# A minibinder against a Parapedobacter dehydratase

A loop phenylalanine, with leucine and methionine side chains nearby, marked this binding site on 3-hydroxymyristoyl/3-hydroxydecanoyl-(acyl carrier protein) dehydratase from Parapedobacter. An 87-residue minibinder met the site with helices 1 and 3. All structures and binding effects here came from computation, not experiment.

Target sequence: MNNRTPFPDIEELIPHRPPMVMVDRVVAVNGLKTETSFLVKPECLFVHQGILSEMGMLENLAQTSFIFLNYFFIKPNEVLWDKDKDNLGVISTILDLQVTMLPKVGDQLATHTHTELVFTSDFLKICNIQGQVTVAGVTALAATMKMLLQTNEQ

Starting binder: MSSKEIMNGLLEILKVLIKKSQEALSNHDKNKIKEMIKLLKKLMKVLEEYEKDLDDDDDDDDEIRNDVKGMKFNIKIYLFALERYLQ

Predicted complex (target, then binder):
């Protein structure tokens, strides 16, 4: 699947609300791969002294993975997944994490995830995620992790 | 209790604290934010104590260590956000 633009506004794609929103928009979805963008602003909760923390990058990566799992991955269920359902995404396992730089205010994060479903039920999905956060083509964070998506369906 | 049962119990507590932390931040509820900081710090300490007892040479303990690491990062993310909000 090659989904160009426009994608829905981010508030339709994640349950997070200000000040915890760490993704500005979806740039592309192609197969199991998702790309998002995020401008690092001075008011971001994860910015300290003009620097975005590694926790902020990890949250950005987790929200990117959540978007794919919740909205794009299971197409027959896209109609059943809406913003009013009580969905929760949690990092369940860190297998590898490398932080090679910390972005600054004014930097644009480009985040790429490859997400593979490992387990699914009516209420729970577990996925393997390979993710990378870059700034101007330079890697800032790379992670191999598992993420758990808990959903309430009616 | 088995290690799997302990980890599942800790994960369920973490899920509740994450959900309540998201709500407290979006509602600007400073009292609840302070409460969540206290509870997340307690959970972090429990995870750190559990991690200390793991054997580096045991492959089963390596998997648990990676799970504990994942759970700790959720706590670090939310503590960072909650504490920054109160500043």
């Amino acid at each position: 699947m090659n989904n160009r633009t426009p994608f829905p506004d981010i508030e339709e794609l994640i349950p997070h609300r200000p000040p915890m929103v760490m993704v500005d928009r979806v740039v592309a979805v192609n197969g199991l791969k998702t790309e998002t963008s995020f401008l690092v602003k001075p008011e971001c909760l994860f910015v300290h002294q003009g620097i975005l923390s590694e926790m902020g990058m990890l949250e950005n990566l987790a929200q990117t993975s959540f978007i794919f799992l919740n909205y794009f991955f299971i197409k027959p269920n896209e109609v059943l997944w809406d913003k009013d359902k009580d969905n929760l995404g949690v990092i369940s396992t860190i297998l590898d994490l490398q932080v090679t730089m910390l972005p600054k205010v004014g930097d644009q994060l480009a985040t790429h995830t490859h997400t593979e479903l490992v387990f699914t039920s009516d209420f729970l999905k577990i996925c393997n995620i390979q993710g990378q956060v870059t700034v101007a083509g330079v890697t800032a964070l790379a992670a191999t992790m598992k993420m758990l998506l808990q959903t309430n369906e009616q | 209790m088995s290690s799997k049962e302990i980890m599942n119990g800790l994960l369920e507590i973490l899920k509740v604290l994450i959900k309540k932390s998201q709500e407290a931040l979006s509602n600007h509820d400073k009292n609840k934010i302070k409460e969540m900081i206290k509870l997340l710090k307690k959970l972090m300490k429990v995870l750190e104590e559990y991690e200390k007892d793991l054997d580096d040479d045991d492959d089963d303990d390596d998997e648990i260590r990676n799970d504990v690491k994942g759970m700790k990062f959720n706590i670090k993310i939310y503590l960072f956000a909650l504490e920054r909000y109160l500043q």

Every change was made in the binder and compared with the parent sequence, the best design at that point.

## Helices 1 and 3 against the target's strands and loops

Trial 1 combined K19M and K69E, and the prediction was much weaker binding. Position 19 grazed target D86 either way. K69 had rested on target I94, whereas glutamate found no steady partner, and binder N66 lost its backbone hydrogen bond to I94. Lysine's longer hydrocarbon stem may have suited this strand better.

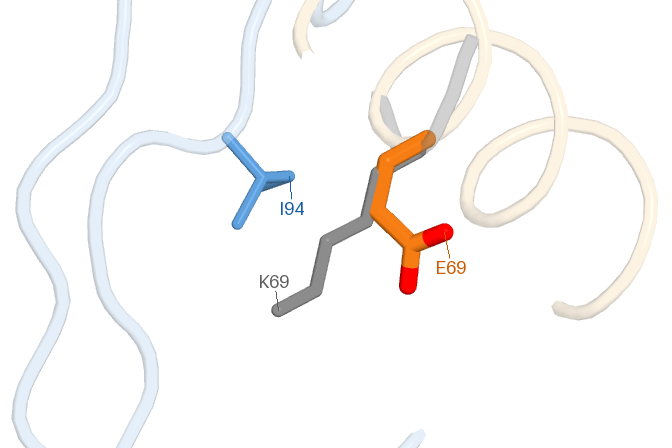
K69E beside target I94, with the old side chain gray, the new one orange and target residues blue. Each close-up shows one of several predicted models, with close polar atoms joined by dashes; the discussion ignores those that don't recur across predictions.

With K15E and R84L, trial 2 was expected to give the target a far looser partner. K15 had touched target L88 and L148 and hydrogen-bonded to Q150, while R84 had touched target L45 and bonded to the V47 backbone. The variant could not be placed reliably, and neither change could be singled out.

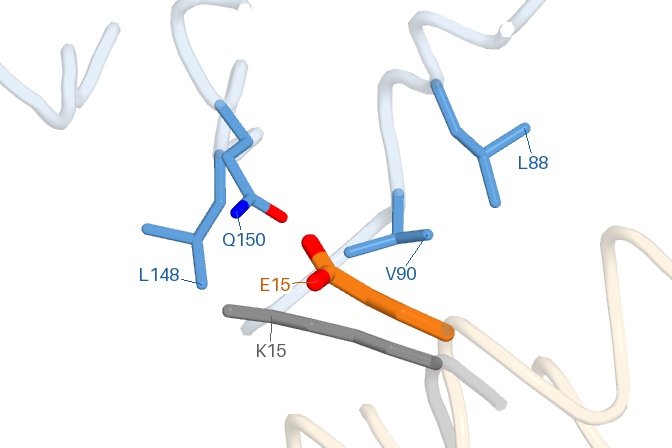
K15E near target L88, V90, L148 and Q150.

Trial 3, L14M with L25K, came out far behind the parent sequence in predicted binding. No dependable placement emerged. L14 had only brushed target V90, but L25 had lain on target P19 and M20, a nonpolar patch probably ill suited to a charge.

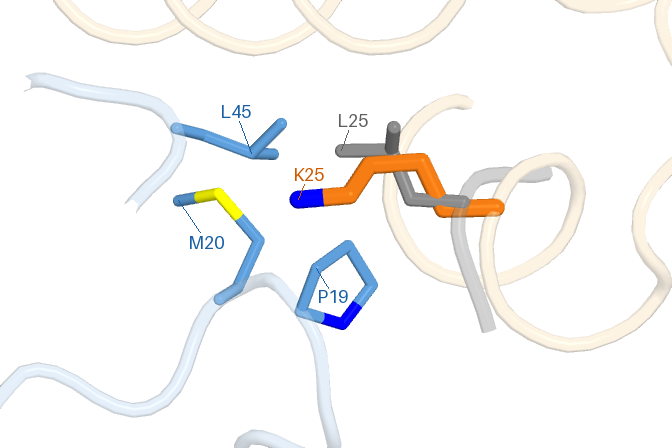
L25K laid onto the earlier design's pose, near target P19, M20 and L45.

With L14I and N74Q in place, trial 4 was modelled as binding better. Position 14 still only brushed target V90. Q74 kept asparagine's hydrogen bond to the target I91 backbone and also reached V90, plausibly through its extra methylene. Binder L11 gained contact with target L148. Both changes were carried forward.

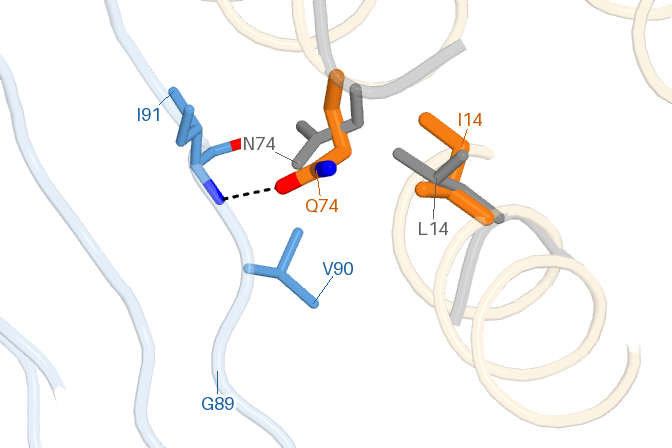
N74Q and L14I near target G89, V90 and I91.

Trial 5 paired L11I with Q22N, and the forecast was much weaker binding. The branched I11 kept target L148 but lost S92, while position 22 remained marginal. Binder N66 also lost its backbone bond to target I94, suggesting that even conservative changes could shift the fit elsewhere.

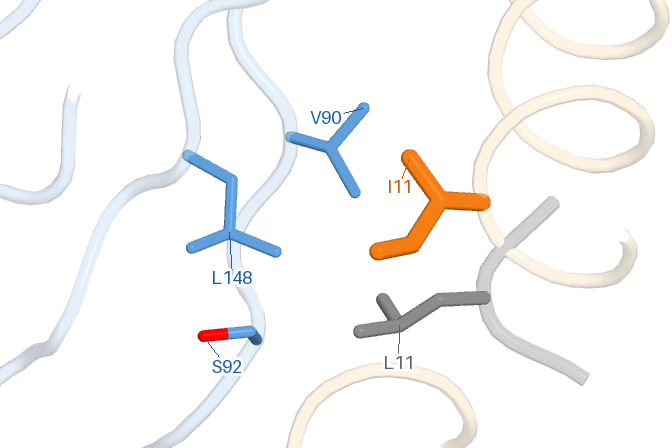
L11I near target V90, S92 and L148.

## The middle of helix 3

G70M and I77T, in trial 6, made a far looser predicted partner. The variant had no reliable placement. G70 had sat close to target strand residues I91 to I94, and I77 had nestled among target F46, M55, L58 and E59. Added bulk at the first site or a smaller, polar group at the second could have been responsible.

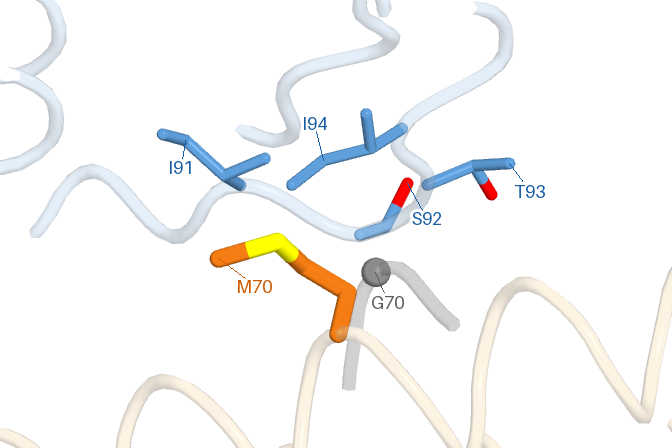
G70M beside target I91, S92, T93 and I94.

Trial 7, F73M with Y78H, fell behind the parent sequence in the predictions. The F73 ring had spanned target M55, L58, I94 and L97, whereas methionine reached only L58. H78 scarcely met target M20, where tyrosine had rested. Both changes apparently gave up nonpolar coverage.

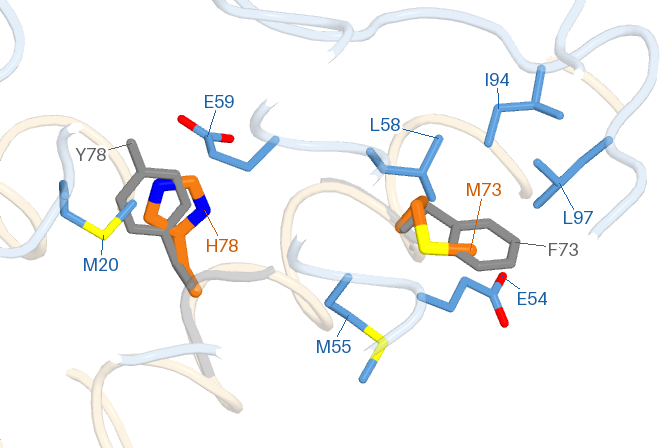
F73M and Y78H near target M20, M55, L58, I94 and L97.

Carrying I77L and A81F, trial 8 was computed to bind much worse. Its position on the target was uncertain. I77 and A81 had both touched target F46, so altered branching and a large ring may have crowded a snug spot.

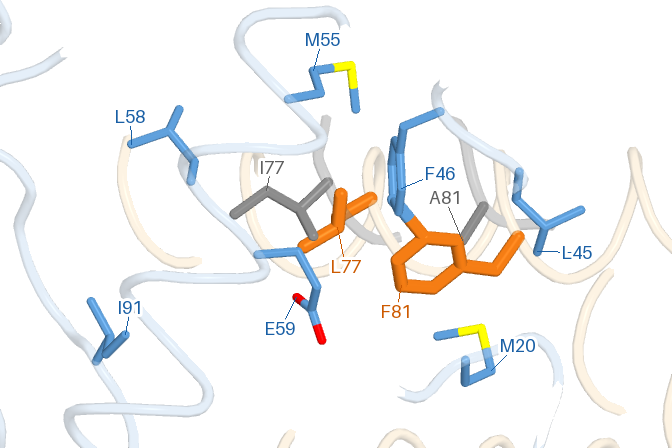
I77L and A81F near target L45, F46, M55, L58 and E59.

## The loops around the site

For I18L and K19I in trial 9, the expectation was much weaker binding. Residue 18 moved from target V90 to L88. In this parent sequence K19 formed a salt bridge with target D86, which isoleucine could touch but not pair with. New contacts farther along helix 1 evidently did not compensate.

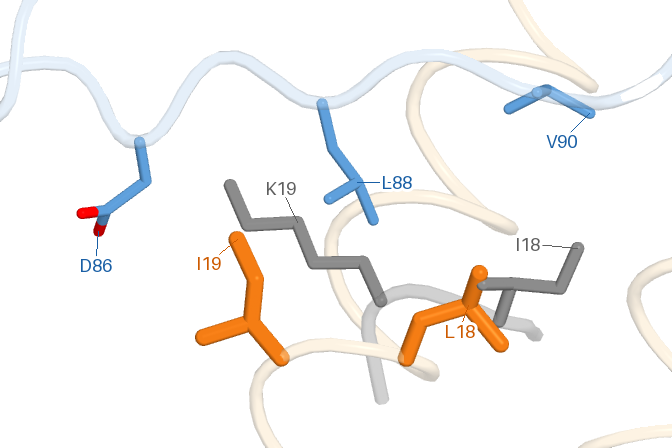
I18L and K19I near target D86, L88 and V90.

Trial 10 introduced K19R and Y78M, giving a looser modelled partner. Arginine traded the salt bridge to target D86 for contact with L88, while M78 stayed on target M20. The lost charge pair may have mattered, as may binder I18 leaving target V90.

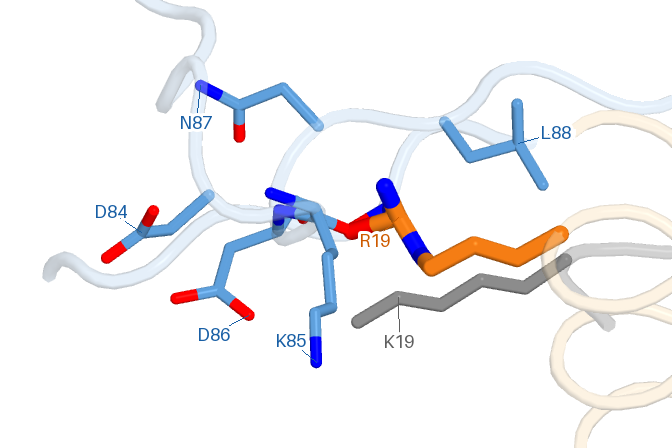
K19R beside target residues D84 to L88.

Trial 11, D67N with R84H, was predicted to trail the parent sequence. Residue 67 switched its hydrogen bond from target T93 to the S92 backbone. H84 bonded to the backbone of target L45 as well as V47, but binder I18 and Y85 lost target V90 and P19, respectively. Those losses possibly outweighed the new bond.

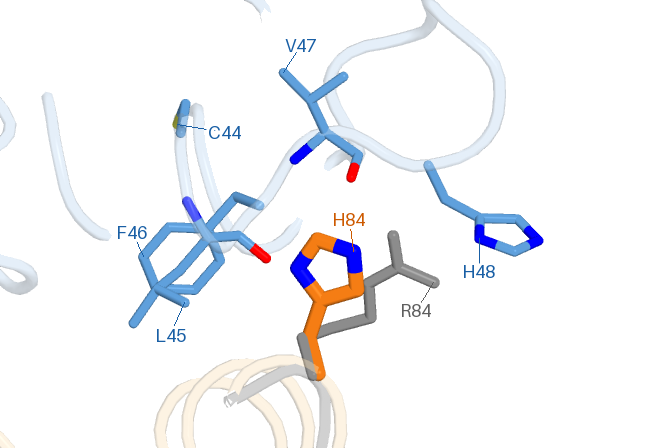
R84H beside target L45, F46, V47 and H48.

With K69Q and Y85V, trial 12 bound worse in the calculations. Q69 still leaned on target I94. Valine retained target L45 but fell short of P19, which binder L25 also lost, so thinner coverage of that proline was a plausible cause.

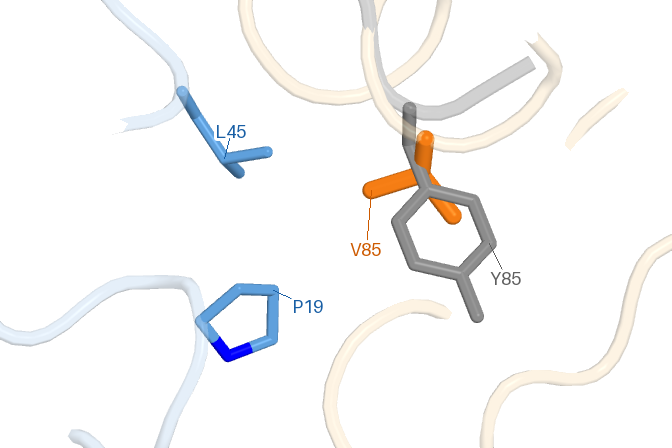
Y85V near target P19 and L45.

Trial 13 made Q22Y and V46K, and the prediction was stronger binding. Q22 had only skimmed target H16 and L88. Tyrosine lay against both, added M20, and hydrogen-bonded to the target backbone at P15 and R17. Binder residue 46, on helix 2, had no steady target contact before or after, so the hydroxyl-tipped ring was the likelier contributor, though it was not tested alone. Both changes were carried forward.

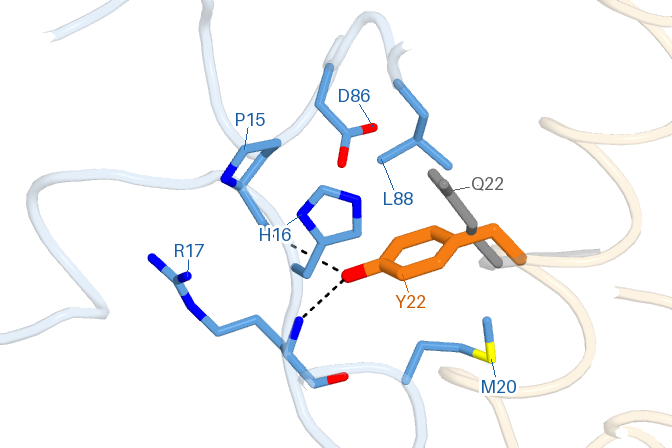
Q22Y among target P15, H16, R17, M20 and L88.

K19R and S26T, in trial 14, left an essentially unchanged predicted partner. Neither original residue held the target steadily in this parent sequence. R19 touched target D86 and T26 skimmed target R17 to P19, contacts that seemed too peripheral to matter.

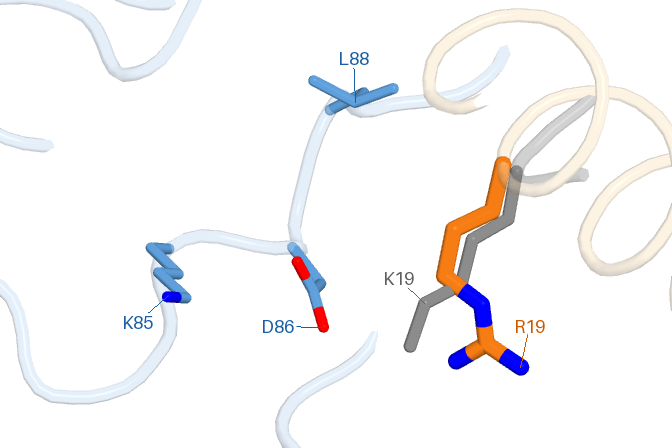
K19R near target K85, D86 and L88.

## Helix 3 along the strand edge

Trial 15, G70M with Y85F, landed far behind the parent sequence in computed binding. M70 pressed on target I91 to I94, and F85 added target P19 to L45. However, binder Y22 lost its backbone hydrogen bonds and binder L11 left target L148. Bulk in place of glycine may have wedged the binder out of position.

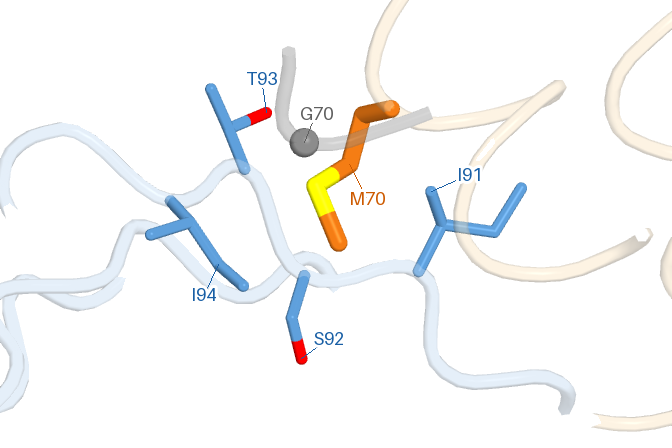
G70M beside target I91, S92, T93 and I94.

With K19R and K69R, trial 16 was modelled as binding about the same. R19 gained a hydrogen bond to the target D86 backbone without evident benefit. R69 rested on target I94 as lysine had, consistent with either long, basic side chain serving there.

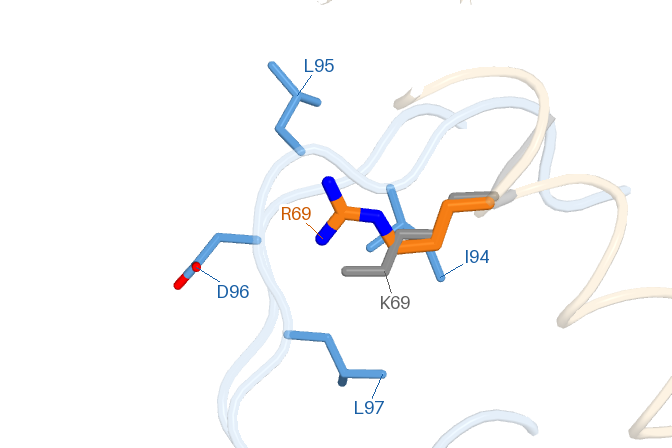
K69R near target I94, L95, D96 and L97.

For G70N and A81P in trial 17, the forecast was much weaker binding. N70 bonded to the target I94 backbone, and P81 reached target M20 and L45 as well as F46. Yet binder Y22 exchanged its bonds to target P15 and R17 for one to E59. Crowding at position 70 or a proline-distorted helix could have shifted the interface.

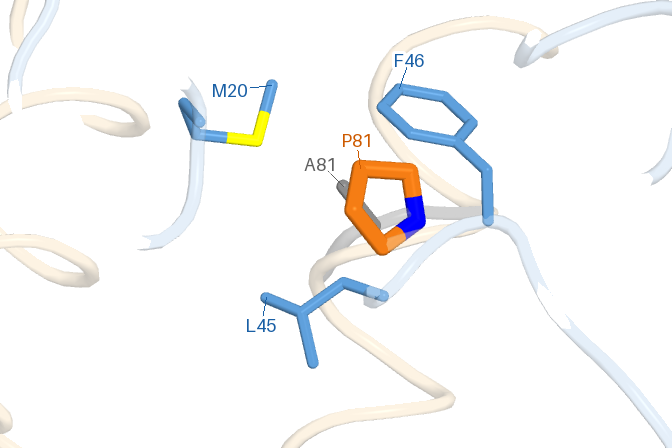
A81P near target M20, L45 and F46.

N66I and Q74V, in trial 18, were expected to make a far looser partner. I66 touched target T93 and L95, and V74 touched target I91, but the hydrogen bonds to the I94 and I91 backbones disappeared, as did those from binder Y22. Nonpolar contact seemed a poor substitute along this strand.

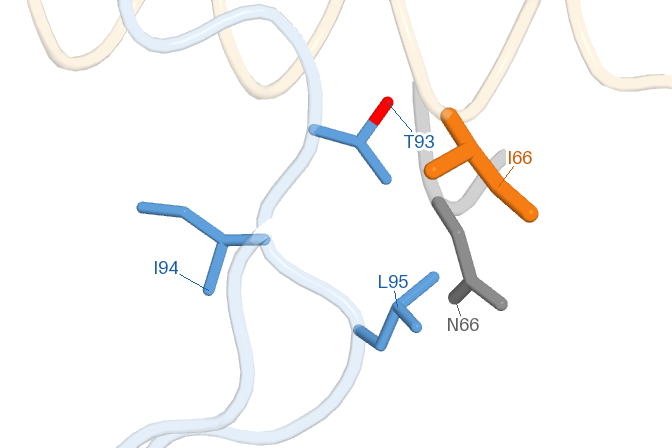
N66I near target T93, I94 and L95.

## The whole interface

The best design came from trial 13 and carried L14I, Q22Y, V46K and N74Q. It was predicted to bind better than the starting binder, with a confidently modelled interface.

Final binder: MSSKEIMNGLLEIIKVLIKKSYEALSNHDKNKIKEMIKLLKKLMKKLEEYEKDLDDDDDDDDEIRNDVKGMKFQIKIYLFALERYLQ

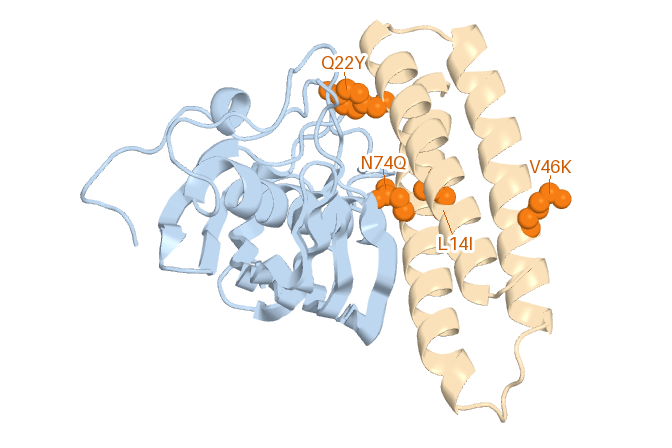
The final complex, with the target pale blue, the binder pale orange and side chains that differ from the start as orange spheres.

The predictions favored a nonpolar centre on binder helix 3: aromatic F73 and F80 and branched I77, together covering target F46, M55 and L58. Around it, they favored hydrogen bonds to the target backbone from binder Y22, N66, Q74 and R84. Leucines at binder positions 11 and 25, tyrosines at 78 and 85, and long basic side chains at 15 and 69 completed the preferred surface.

Because changes came in pairs, individual preferences remained inferences. The predictions argued for keeping binder G70 and A81 small, and against a charge at 25, acids at 15 or 69, smaller replacements for the aromatic rings, and added contacts that came at the cost of the existing backbone hydrogen bonds.